Interviewer: The target is a transcriptional regulator from Burkholderia multivorans: MDILTYLSIRNTPQADFAKALGVSQGLVCQWIKKRRPVAADRCVSIERVTGGAVGRRDLRPDDWHLIWPELAEPAKEGA

The starting nanobody, numbered sequentially along its chain, is: EVQLLESGGGLVQPGGSLRLSCAASGRTISDYNMAWFRQAPGKERELVSEISRSGRTNYADSVKGRFTISRDNSKNTLYLQMNSLKPEDTAVYYCNALEIVGGVFYHYWGQGTLVTVSS

Designer: All the structures and binding effects here are predicted rather than measured.

Interviewer: How do you rate Y59V/F105I as a change to the binder?

Designer: Neutral for predicted binding, so the starting design stays the parent. In CDR3, isoleucine 105 keeps phenylalanine's contact with target A20 but loses V49, while CDR2 position 59 stops grazing target I9. Gains and losses elsewhere may cancel out.

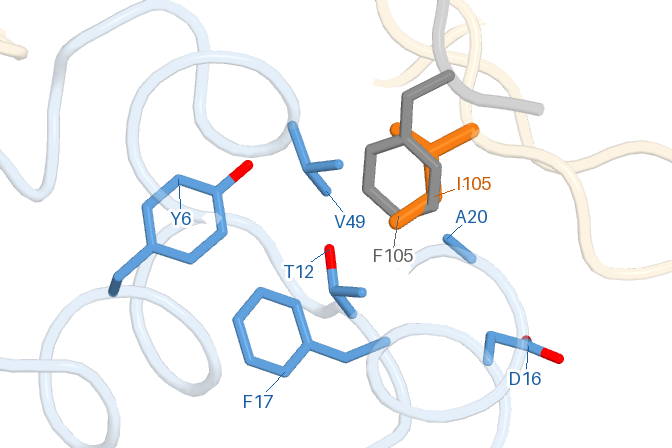
F105I near target A20 and V49, with the old side chain gray, the new one orange and target residues blue. Each close-up shows one of several predicted models, with close polar atoms joined by dashes; only those that persist from model to model count as bonds in the text.

Interviewer: How does M34W/A35Y/R56H change affinity?

Designer: It lowers predicted affinity sharply. Originally, CDR1 residues 34 and 35 graze target R10, and CDR2 residue 56 grazes target N11. Crowding by the aromatics is plausible, but this candidate cannot be placed reliably.

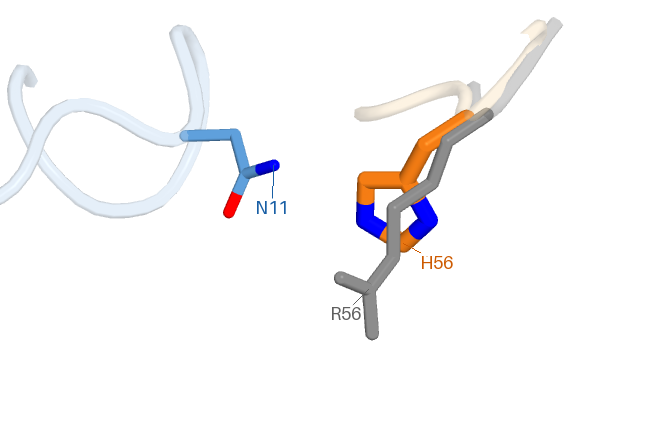
R56H beside target N11, overlaid on the parent's pose.

Interviewer: Frankly, is G103E bad news for binding?

Designer: Yes, predicted binding suffers. The CDR3 glycine lightly touches target K19 and A20. Glutamate might seem a good partner for lysine, but no dependable pose emerges, so the contacts leave the decline unexplained.

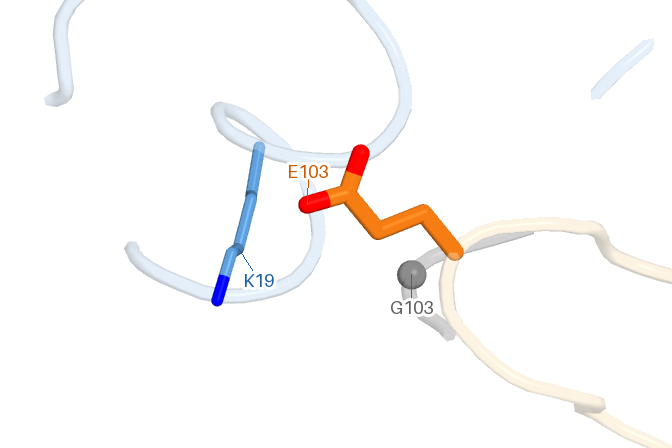
G103E beside target K19.

Interviewer: Does N33Y reduce affinity?

Designer: Yes, computed affinity decreases. In the parent, this CDR1 residue's backbone hydrogen-bonds to target R10. A bulky ring may disturb that fit, though the new arrangement is uncertain.

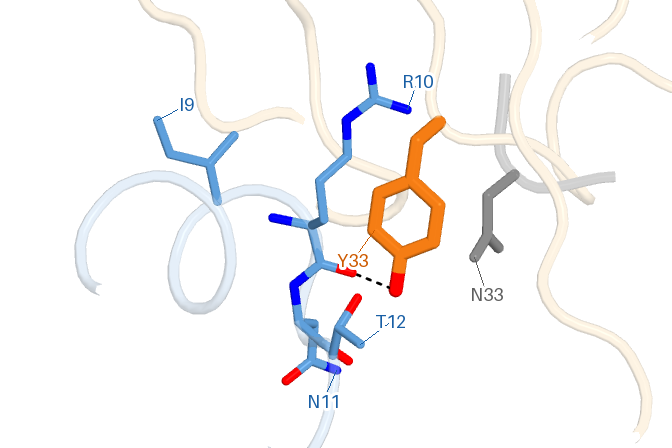
N33Y near target R10 and N11.

Interviewer: Would dropping N58S/N96Y/G103A mean missing a better binder?

Designer: No, predicted binding declines steeply. Besides the CDR3 glycine, it replaces CDR2's N58, which hydrogen-bonds to target I9's backbone, and CDR3's N96, which bonds to target R10. The pose is unreliable, and no single mutation can be blamed.

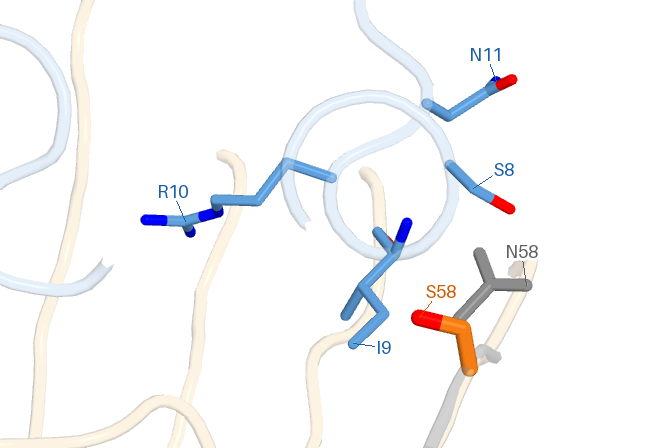
N58S near target I9, overlaid on the parent's pose.

Interviewer: How do you rate M34D?

Designer: Most likely neutral for predicted binding, so the parent stays. Aspartate grazes target R10 as methionine does, suggesting this side chain contributes little to the interface. Binder H107 loses its bond to target G51's backbone without evident cost.

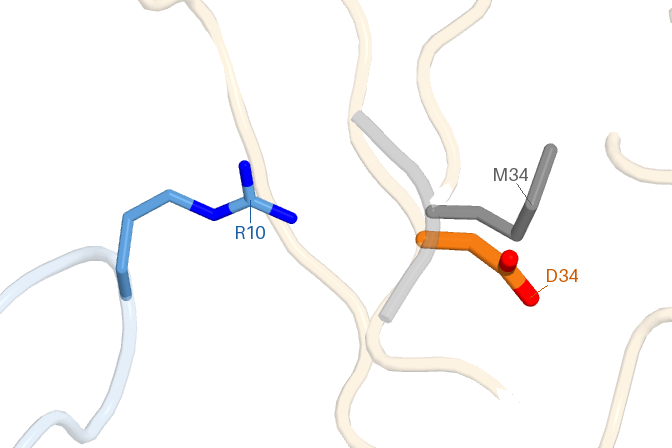
M34D beside target R10.

Interviewer: What does E50D/V101S do to affinity?

Designer: It raises predicted affinity, and this candidate becomes the parent. In CDR2, aspartate keeps glutamate's salt bridge and packing with target R10 and adds contact with I9. The shorter acid may allow a closer fit. CDR3 position 101 makes no lasting contact either way, but the mutations aren't tested separately.

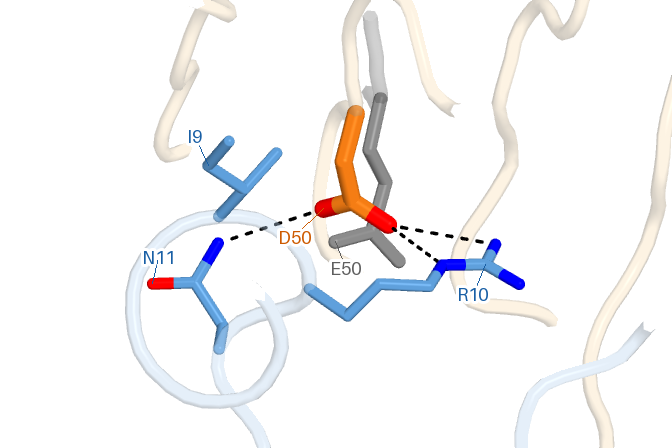
E50D beside target I9 and R10.

Interviewer: Is N58A bad news?

Designer: No, predicted binding rises, and the mutation is carried forward. Alanine gives up the hydrogen bond to target I9's backbone but still rests against that residue. A small nonpolar group may suit the isoleucine better, since an interface hydrogen bond doesn't always repay the cost of shedding water.

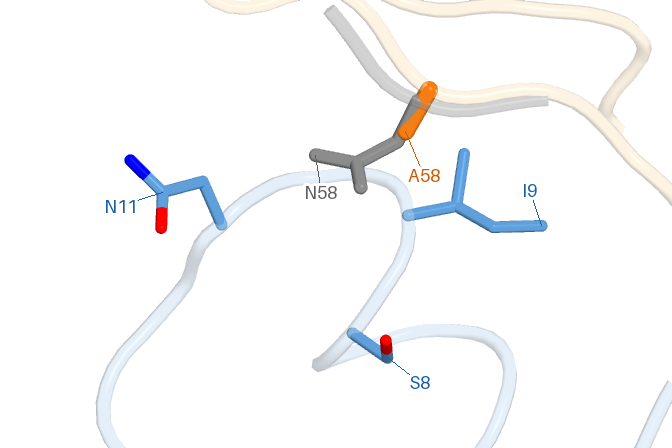
N58A beside target I9.

Interviewer: Does S30T/S54D/I100V reduce affinity?

Designer: No, modelled affinity increases, and all three join the parent. CDR3 position 100 goes from grazing target T12 to sitting against D16, and binder S52 gains a hydrogen bond to target N11. Positions 30 in CDR1 and 54 in CDR2 make no lasting contact, though they could act indirectly.

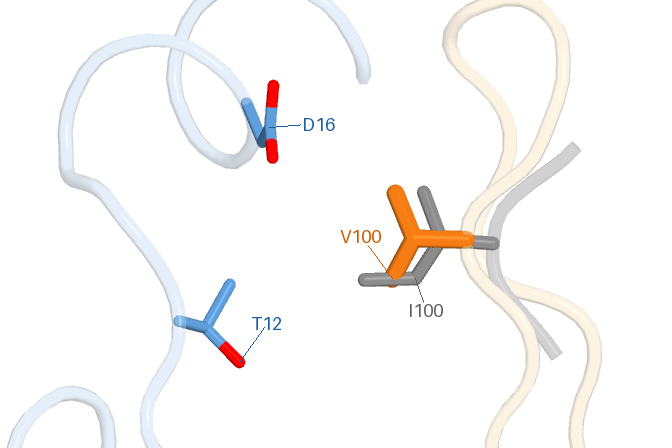
I100V near target T12 and D16.

Interviewer: If I drop N33D/S52L, do I miss a better binder?

Designer: No, predicted binding falls sharply. Position 33 loses its hydrogen bonds with target R10, and CDR2 position 52 trades its bond to target N11 for packing against R10. Binder N96 also releases that arginine, and framework L47 loses target Y6 and I9. A polar network seems to unravel.

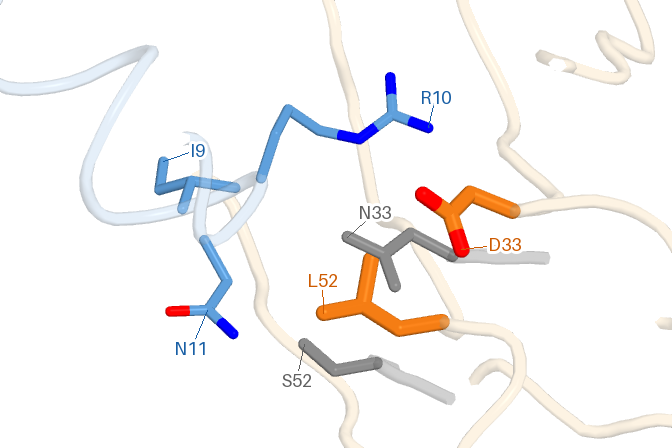
N33D/S52L near target R10 and N11.

Interviewer: How do you rate R56N/V100R?

Designer: Harmful, by prediction. Arginine 100 turns valine's packing with target D16 into a salt bridge, but the hydrogen bonds that the parent's R56 and S52 make to target N11 both disappear. That loss may outweigh the new charge pair.

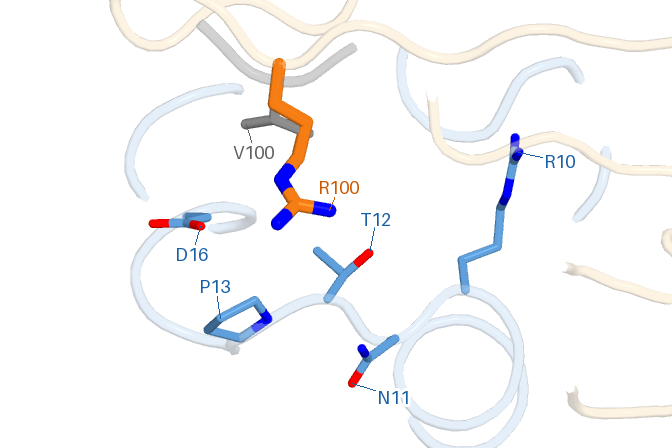
V100R near target N11 and D16.

Interviewer: How does A35Y alone change affinity?

Designer: It greatly lowers expected affinity. Alanine just brushes target R10, and with tyrosine no trustworthy pose emerges. I infer there is little room here, which could also account for the earlier candidate containing A35Y.

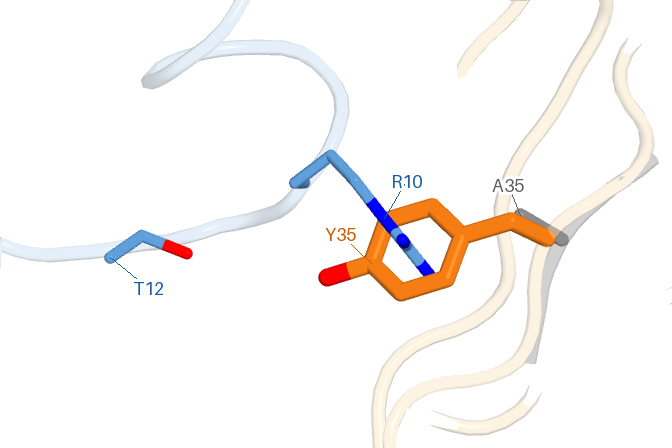
A35Y near target R10 and T12, overlaid on the parent's pose.

Interviewer: Is N33Y/M34W/R56Y bad news?

Designer: Yes, predicted binding suffers badly. Aromatics replace N33 and R56, which hydrogen-bond to target R10 and N11 respectively, along with the lightly touching M34. The new contacts are uncertain, but the result agrees with N33Y alone.

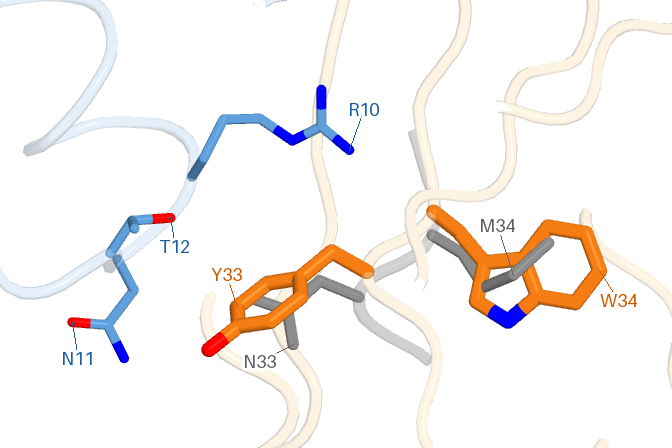
N33Y/M34W near target R10 and N11.

Interviewer: Does H107Y reduce affinity?

Designer: Yes, computed affinity drops steeply. The CDR3 histidine hydrogen-bonds to the backbones of target V49 and G51. Tyrosine keeps the former bond, adds another to target Y6 and packs more widely. However, framework F37 and E44 lose their packing against target A53 and R57 respectively, so the larger ring may shift the binder.

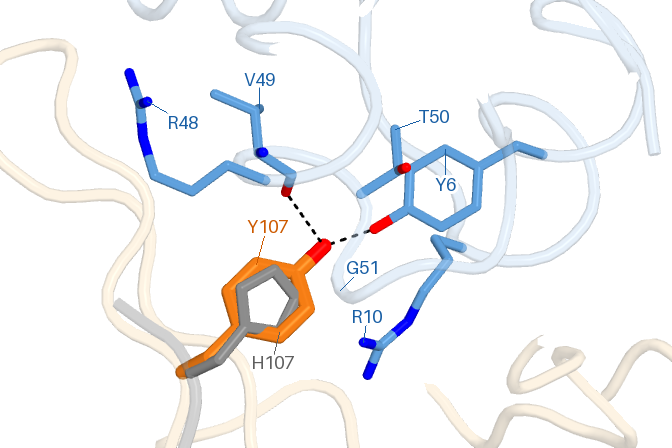
H107Y near target Y6, V49 and G51.

Interviewer: Would discarding R56K/L98F cost me a better binder?

Designer: No, it is predicted to bind far worse. Lysine preserves arginine's charge but not its hydrogen bond to target N11. In CDR3, phenylalanine lies against target R10 as leucine does, while binder V100 loses target D16. Either mutation could be responsible.

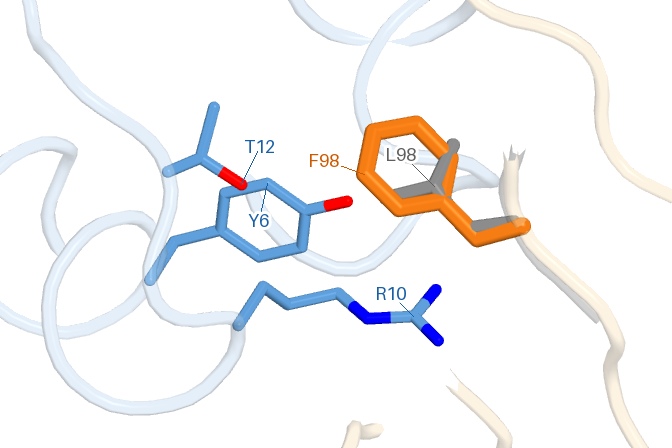
L98F near target Y6, R10 and T12.

Interviewer: How do you rate T57I/L98F/H107Y?

Designer: Very harmful to predicted binding, with no reliable pose. CDR2's T57 has no lasting contact in the parent, whereas L98 meets target R10 and H107 meets target V49 and G51. H107Y is damaging alone and may suffice to explain this.

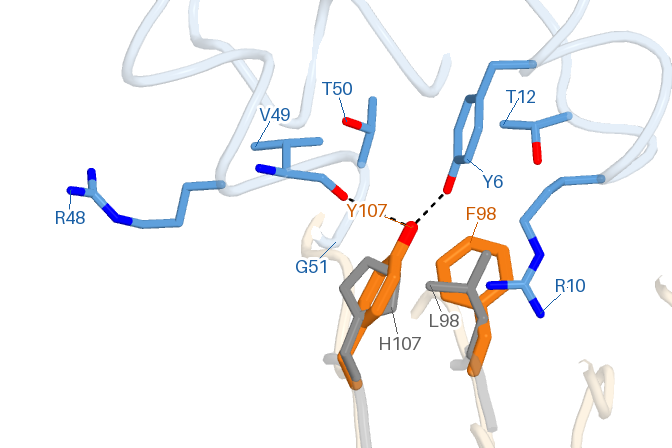
L98F/H107Y near target R10, V49 and G51.

Interviewer: How does N33S/S52G/F105W change affinity?

Designer: It lowers modelled affinity sharply. Serine 33 keeps its own backbone's bond to target R10 but loses the bond to that arginine's backbone, and glycine 52 lets go of target N11. Tryptophan 105 retains most of phenylalanine's contacts and reaches target Y6, but both it and binder V100 lose target D16. These effects can't be separated.

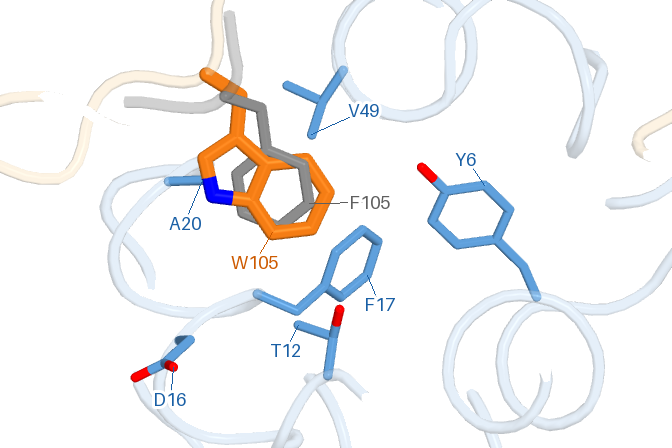
F105W near target Y6, D16, F17 and V49.

Interviewer: Which design comes out best overall?

Designer: The one carrying S30T/E50D/S54D/N58A/I100V/V101S. It has a confidently modelled interface and is predicted to bind far better than the start: EVQLLESGGGLVQPGGSLRLSCAASGRTITDYNMAWFRQAPGKERELVSDISRDGRTAYADSVKGRFTISRDNSKNTLYLQMNSLKPEDTAVYYCNALEVSGGVFYHYWGQGTLVTVSS

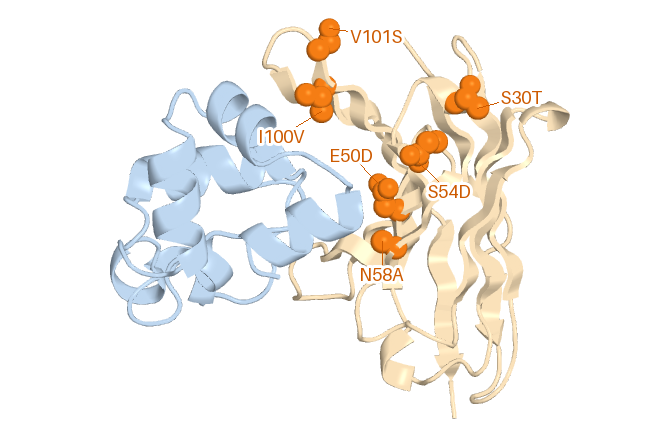
The final complex, with the target pale blue, the binder pale orange and side chains that differ from the start as orange spheres.

Interviewer: So what does this target want from a binder?

Designer: The predictions favor surrounding target R10 with a short acid at binder position 50, hydrogen-bonding asparagines at 33 and 96, and leucine at 98. Beside these, they favor a small alanine at 58 against target I9, and serine 52 and arginine 56 bonding to target N11.

In CDR3, the preferred design sets V100 against target D16, spreads F105 over a patch including target F17, A20 and V49, and uses H107 to bond to the target backbone at V49 and G51. The framework contributes too, with packing from F37, L47 and W109 and a salt bridge from E44 to target R57.

The predictions argue against tyrosine at binder positions 33, 35 and 107, and glutamate at 103. Combinations that give up hydrogen bonding to target N11 also fare poorly. They favor preserving the fit around target R10 and N11 over adding a large ring or a new salt bridge at its expense.